# Substitutions in a nanobody against NrdH

The target is the glutaredoxin-like protein NrdH from Eubacteriales.

Target sequence: MEKVIVYTSNSCTYCTAVKNYLKQNDVEFEERNVSKPEYRKELINLGFMSVPVLKIGDEVIKGFDINAINNSLGL

Starting nanobody, numbered sequentially along the chain: QVQLVESGGGSVQAGGSLRLSCAASGSTFRIKGGGWFRQAPGKEREGVAALLGYDDLIYYADSVKGRFTVSLDNAKNTVYLQMNSLKPEDTALYYCAALLLPRGSYSVSAGKMYWGQGTQVTVSA

Predicted starting complex, target first:
């Protein structure tokens, strides 16, 4: 099973939407809030300056992109 | 069509300073977050400094803390990188990246990431 990581921030409405979507589909995920410097560094070095960002295995998805998420997870 | 226009690169001796600028052209977009990445020959691209589009969060790579300052001028729609106390290991191709939102948009999801073409910074011993 591919590991799912969700990068979030404290002020992120769409991050909540992504997390709810994953929960509705019984997808386990690890949340990494970029208020913590180590996760901020990870997000930046993935090439992004905004959240949410999902990392599913080696694939990185910017934003709440339902089609990309479904394709990556086989939903 | 929006473009990021980089300037300020060049050659300098160690201990010197340079200021990089990255302006978003056009009146229909604003910079929500912006930053700088660099890539030296034979190395992977790394983040240098960035203002994230959320929560006023700022990133600096450990190697540049205390020497580099990233800032955003909203009126000029321009991201800056002030580079002081430059070292030869700072030599790299520096890229501007920015999250641009349409003016009048209330949703960050409407924003897109744009990249500049890069500007060379060379620091001589």
């Amino acid at each position: 099973m591919e590991k799912v990581i969700v990068y979030t921030s404290n002020s992120c409405t769409y991050c909540t939407a992504v997390k709810n979507y994953l929960k509705q589909n019984d997808v386990e995920f690890e949340e990494r809030n970029v208020s913590k410097p180590e996760y901020r560094k990870e997000l930046i070095n993935l090439g992004f300056m905004s959240v949410p960002v999902l990392k599913i295995g080696d694939e990185v998805i910017k934003g709440f992109d339902i089609n990309a998420i479904n394709n990556s997870l086989g939903l | 069509q929006v473009q990021l226009v980089e300037s300020g690169g060049g050659s300098v001796q160690a201990g010197g300073s340079l200021r990089l600028s990255c302006a978003a052209s056009g009146s229909t977009f604003r910079i929500k977050g912006g930053g700088w990445f660099r890539q030296a020959p034979g190395k992977e691209r790394e983040g240098v400094a960035a203002l994230l589009g959320y929560d006023d969060l700022i990133y600096y790579a450990d190697s540049v803390k205390g020497r580099f300052t990233v800032s955003l001028d909203n009126a000029k729609n321009t991201v800056y990188l002030q580079m002081n106390s430059l070292k030869p290991e700072d030599t790299a191709l520096y890229y501007c990246a920015a999250l641009l939102l349409p003016r009048g948009s209330y949703s960050v999801s409407a924003g897109k990431m744009y990249w500049g073409q890069g500007t060379q910074v060379t620091v001589s011993a």

Every structure and binding outcome here is a computer prediction, and none is an experimental measurement.

Mutant 1. The binder receives G33L and G34F in CDR1 and D55R in CDR2. The model suggests that affinity falls far below that of the starting design, which remains the incumbent. Originally, both glycines graze target M49, and D55 hydrogen-bonds to target N10 and S11. The mutant has no reliable pose, so crowding near M49 and the charge reversal at 55 are only possible explanations.

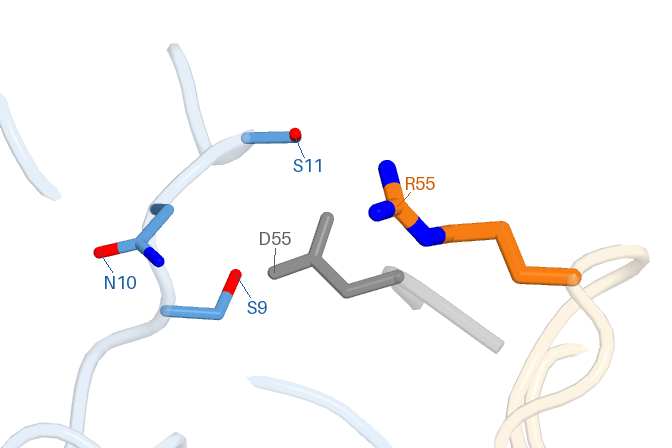
D55R near target S9, N10 and S11, with the mutant laid onto the earlier design's pose, the old side chain gray, the new one orange and the target blue. These views use one predicted model apiece and draw its polar contacts as dashes; the description keeps to bonds found in a majority of the models.

Mutant 2. The binder is changed by L99D and A110N in CDR3. Binding is predicted to improve, and this mutant becomes the incumbent. Where L99 only brushes target S50, D99 hydrogen-bonds to it and forms a salt bridge with target K62. Binder M113 also gains packing against target F48 and K62. Position 110 makes no lasting contact either way, so the carboxylate's fit to a hydroxyl and a positive charge is the likelier cause, though it is not tested alone.

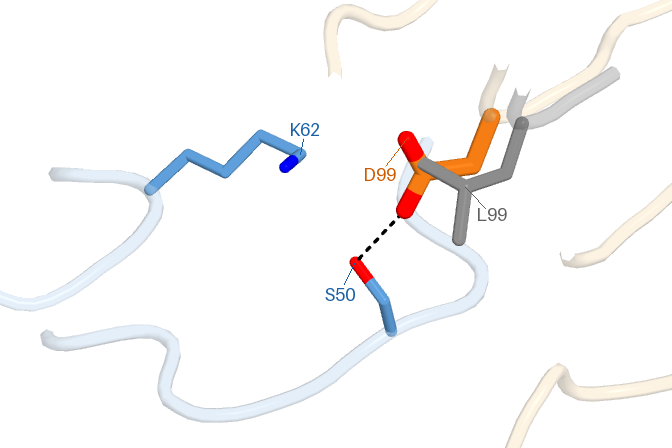
L99D with target S50 and K62.

Mutant 3. L57Y in CDR2 and D99Y in CDR3 presumably make the binder far inferior to the incumbent. Y57 keeps the leucine's contacts with target V34 and R40 and also reaches target N10 and S35. Y99 packs against target S50 and K62 and hydrogen-bonds to the lysine, but a neutral ring cannot preserve the salt bridge. That loss may outweigh the added contacts.

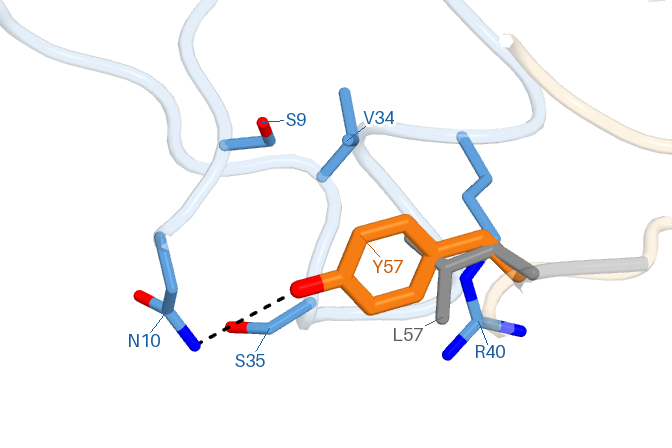
L57Y with target S9, N10, V34, S35 and R40.

Mutant 4. With L52S and D55G in CDR2, the binder likely ranks below the incumbent. L52 lies against target R40 and I44, whereas the small, polar serine only skims target M49. Glycine gives up the hydrogen bonds that D55 makes in the incumbent to target S9 and S11. Neighboring binder residues lose contacts too, suggesting that the trimmed loop sits less snugly.

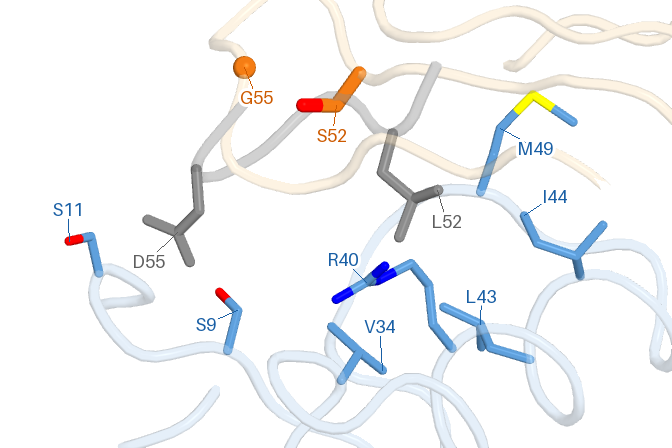
L52S and D55G with target residues including S9, S11, R40 and I44.

Mutant 5. Here G33L in CDR1, A50W in CDR2 and A97W in CDR3 are examined. Predicted binding is greatly diminished, and the incumbent stands. All three original residues are small and lie near target M49, with A50 packing against it and target I44. The mutant cannot be placed with confidence, plausibly because such large side chains leave no room for the methionine.

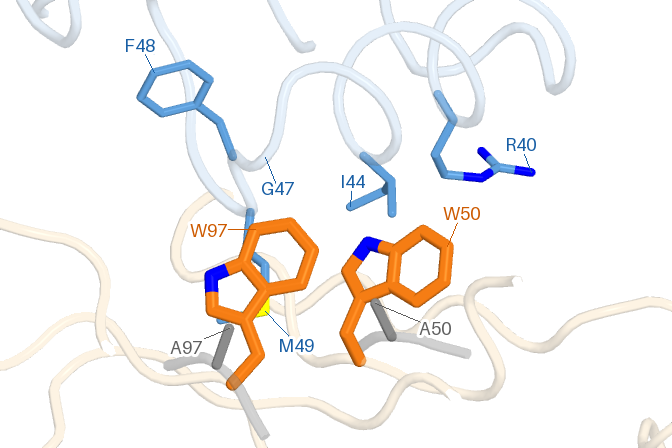
A50W and A97W with target R40, I44, G47, F48 and M49.

Mutant 6. The model suggests that G34A in CDR1, D55Q in CDR2 and S109G in CDR3 raise affinity, making this the new incumbent. A34 grazes target M49 as the glycine does. Neutral Q55 trades the aspartate's hydrogen bonds for packing against target S9 and V51, and G109 lightly touches target Y14, where the serine has no stable contact. The gain comes despite binder K32 approaching the like-charged target K62, and no single substitution can be credited.

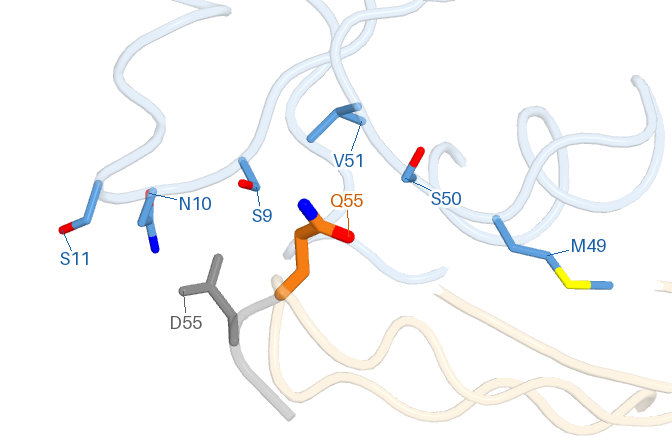
D55Q with target residues including S9, S11 and V51.

Mutant 7. The binder is changed by A34I in CDR1 and V108K in CDR3. The predicted result is essentially no net effect, so the incumbent is kept. I34, like the alanine, makes only glancing contact with target M49. K108 retains the valine's packing against target Y14, presumably through its hydrocarbon stem, and makes a backbone hydrogen bond to it. Small losses elsewhere, such as binder M113 leaving target F48, may offset any benefit.

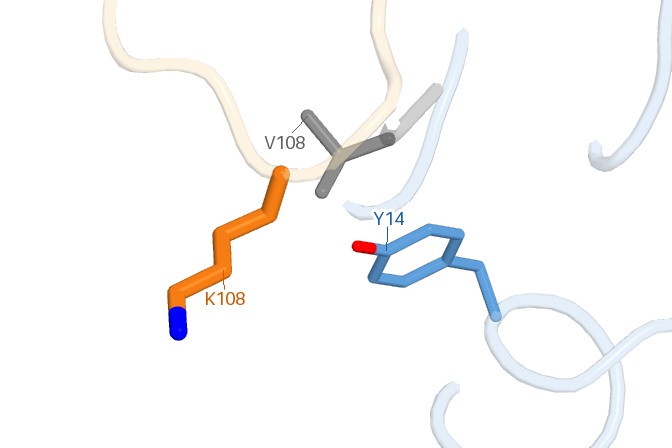
V108K with target Y14.

Mutant 8. G35P in CDR1 and L51R in CDR2 presumably leave the binder far inferior to the incumbent. Both original residues sit at the fringe of target M49, and the mutant yields no trustworthy pose. Proline restricts the backbone and arginine replaces a hydrophobic residue with a charge, so either could disturb the binder's own structure.

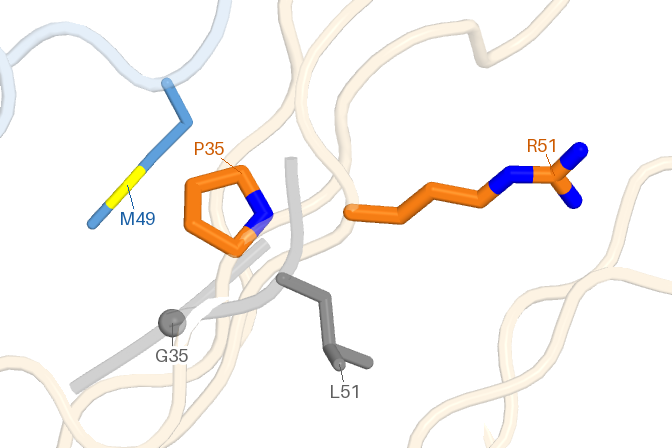
G35P and L51R with target M49.

Mutant 9. With Q55R and Y59F in CDR2 and G111P in CDR3, the binder likely ranks far below the incumbent. R55 loses the glutamine's packing against target S9 and V51. F59 still covers target R40, K41 and I44, and P111 keeps the backbone hydrogen bond to target K62. The binder's framework G47, however, loses its backbone hydrogen bond to target N45. Arginine at 55 is a suspect, since it also appears in mutant 1.

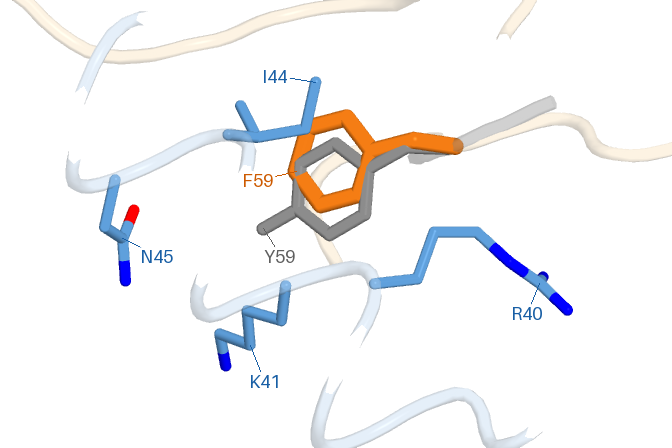
Y59F with target R40, K41, I44 and N45.

Mutant 10. Here G53I and I58T in CDR2 are examined. Predicted binding is enhanced, and the mutant takes over as incumbent. Position 53 has no persistent target contact before or after, and T58 makes the same backbone hydrogen bond to target R40 as the isoleucine. Farther away, binder N110 gains a backbone hydrogen bond to target K62. The local contacts do not explain the improvement.

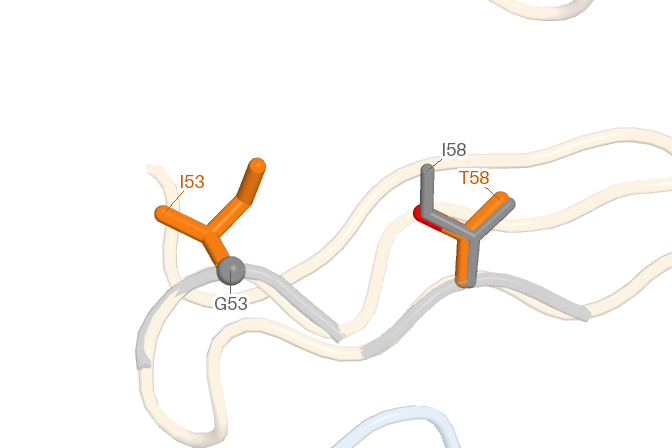
I58T and G53I, with no target residue near enough to be drawn.

Mutant 11. The model suggests that G33S in CDR1, with L51I and Y59I in CDR2, leaves affinity much lower than the incumbent's. S33 turns a light touch on target M49 into packing and a hydrogen bond to its backbone, while I51 loses the leucine's faint contact with that residue. I59 reaches target R40 and I44 but, unlike tyrosine, misses K41. Binder L52 leaves target R40 and binder G47 loses its bond to target N45, so the new contacts may come at the price of poorer seating on that helix.

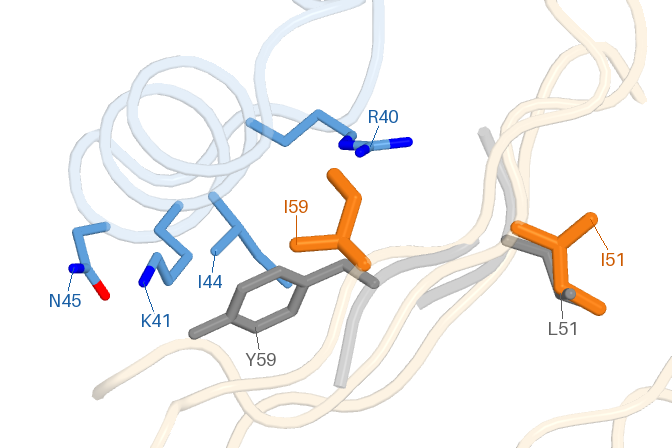
Y59I and L51I with target R40, K41, I44 and N45.

Mutant 12. The binder is changed by Y59F in CDR2 and G111Y in CDR3. Predicted binding is impaired, and the incumbent stays. F59 preserves the tyrosine's packing against target R40, K41 and I44. Y111 hardly reaches target K62, and the backbone hydrogen bonds to that lysine from binder positions 110 and 111 both disappear. The bulky ring may displace CDR3, although a cost from removing the hydroxyl at 59 cannot be excluded.

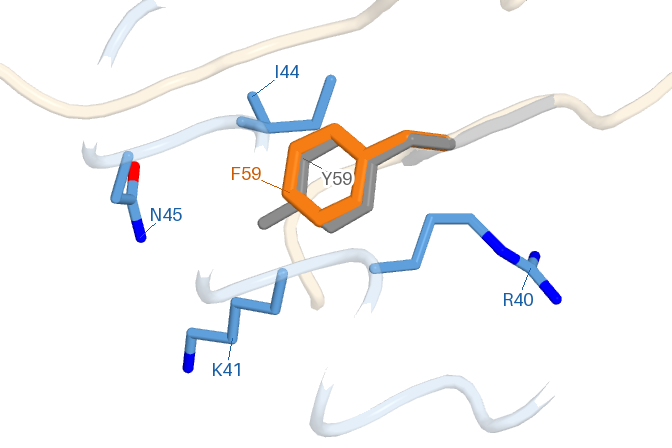
Y59F with target R40, K41, I44 and N45.

Mutant 13. L52V and Q55I in CDR2 presumably make the binder much weaker than the incumbent. V52 keeps the leucine's current partners, target R40 and M49, and adds I44. I55 loses the glutamine's hold on target S9 and V51, perhaps because a shorter, branched, nonpolar chain suits that partly polar patch poorly. The binder's framework W115 also parts from target G47.

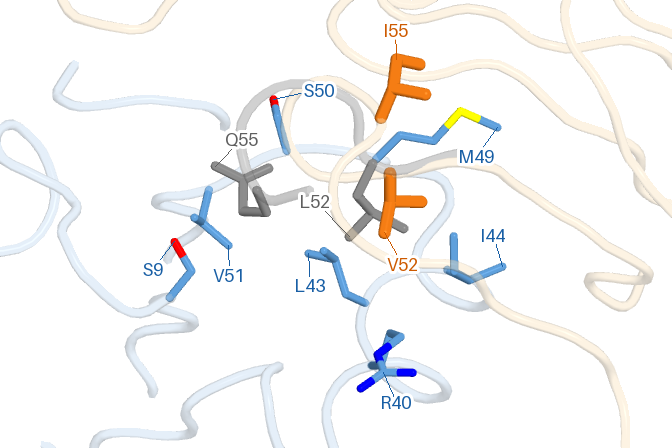
L52V and Q55I with target residues including S9, R40, I44, M49 and V51.

Mutant 14. With L52F and L57F in CDR2 and G111S in CDR3, the binder likely ranks far below the incumbent. F52 keeps target M49 but exchanges R40 for L43 and I44, while F57 retains target V34 and R40. S111 adds a side-chain hydrogen bond to the backbone one with target K62. Binder T58 and Y59 both lose target R40, suggesting that the larger rings shift CDR2 against the helix.

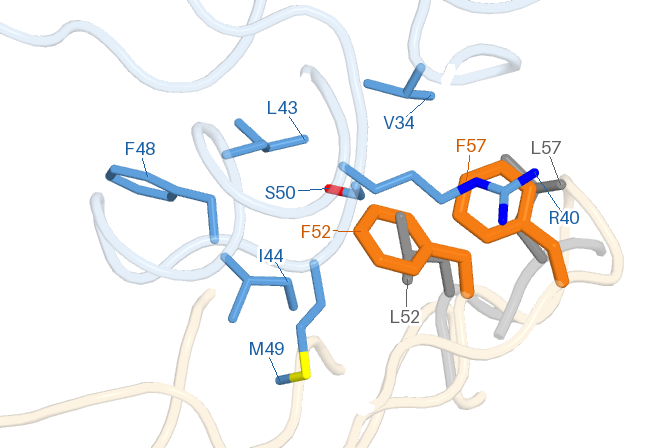
L52F and L57F with target residues including V34, R40, L43, I44 and M49.

Mutant 15. Here A50S in CDR2 and G111S in CDR3 are examined. Predicted binding is about unchanged, and the incumbent is retained. The binder's new serine at 50 packs against target M49 as alanine does. S111 again adds a hydrogen bond to target K62, but binder N110 loses its own. Serine at 111 thus seems tolerable, which points to the phenylalanines as the trouble in mutant 14.

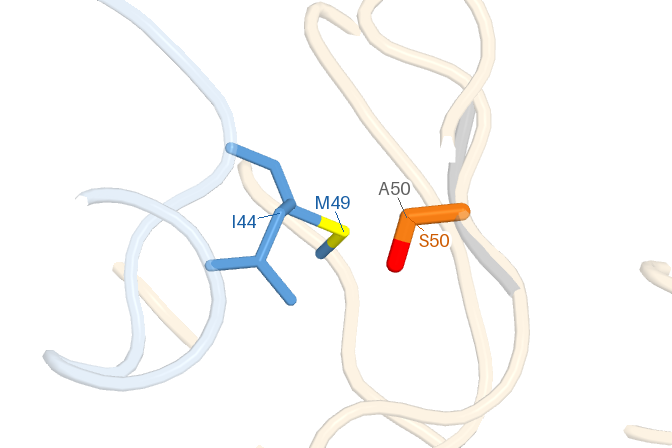
A50S with target I44 and M49.

Mutant 16. The model suggests that G33L in CDR1 and A98V in CDR3 leave affinity far below the incumbent's. L33 packs against target M49 and S50, where glycine barely reaches M49, and V98 only skims M49, as alanine does. Meanwhile, binder N110 loses its bond to target K62 and binder M113 loses target F48. Every mutant that replaces G33 fares badly, so a side chain here may disturb the fit, although it is never tested alone.

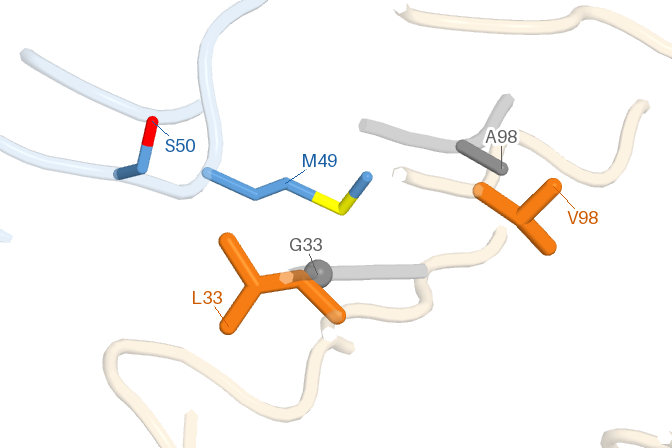
G33L and A98V with target M49 and S50.

Mutant 17. The binder is changed by Y59M in CDR2 and A98G in CDR3. Weaker binding is predicted, so the incumbent holds. M59 contacts target R40, K41 and I44, as the tyrosine does. G98 loses the alanine's slight touch on target M49, and binder A50 shifts from M49 to I44. The contacts give no clear cause, though a flexible methionine may cover the helix less well than a flat ring.

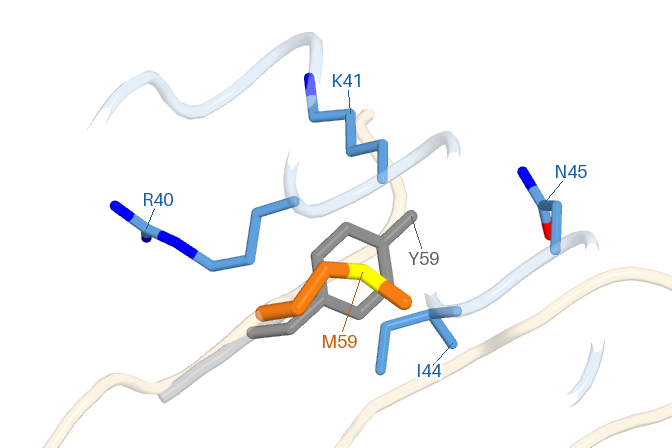
Y59M with target R40, K41, I44 and N45.

The best design is mutant 10, which carries G34A, G53I, D55Q, I58T, L99D, S109G and A110N. It is predicted to bind far better than the starting nanobody, with a confidently modelled interface.

Final sequence: QVQLVESGGGSVQAGGSLRLSCAASGSTFRIKGAGWFRQAPGKEREGVAALLIYQDLTYYADSVKGRFTVSLDNAKNTVYLQMNSLKPEDTALYYCAADLLPRGSYSVGNGKMYWGQGTQVTVSA

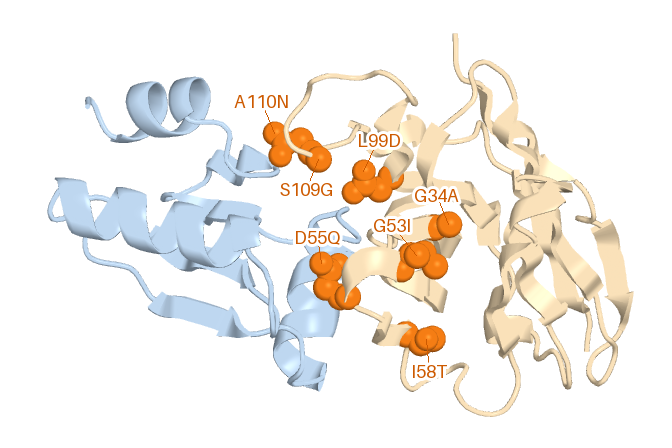
The final complex, with the target pale blue, the binder pale orange and the side chains that differ from the start as orange spheres.

The predictions favor a binder that covers the target helix at R40, K41 and I44 with leucines at 52 and 57 and tyrosine at 59, supported by backbone hydrogen bonds from binder T58 to target R40 and from binder G47 to target N45. Around target G47, F48 and M49, they favor hydrophobic packing from binder F37, M113 and W115, with a small residue at 50 and glycines at 33 and 35. Target S50 and K62 appear to want aspartate at 99, with a small residue at 111 letting the CDR3 backbone reach the lysine. Glutamine at 55 suits target S9 and V51, and either valine or lysine at 108 can rest on target Y14.

Because the substitutions come in groups, the warnings are inferences. The predictions disfavor crowding target M49, giving up the salt bridge to target K62, aromatic rings at binder positions 52, 57 or 111, replacing Y59, and arginine, isoleucine or glycine at 55. Extra contacts seem to help little when existing ones are lost in exchange.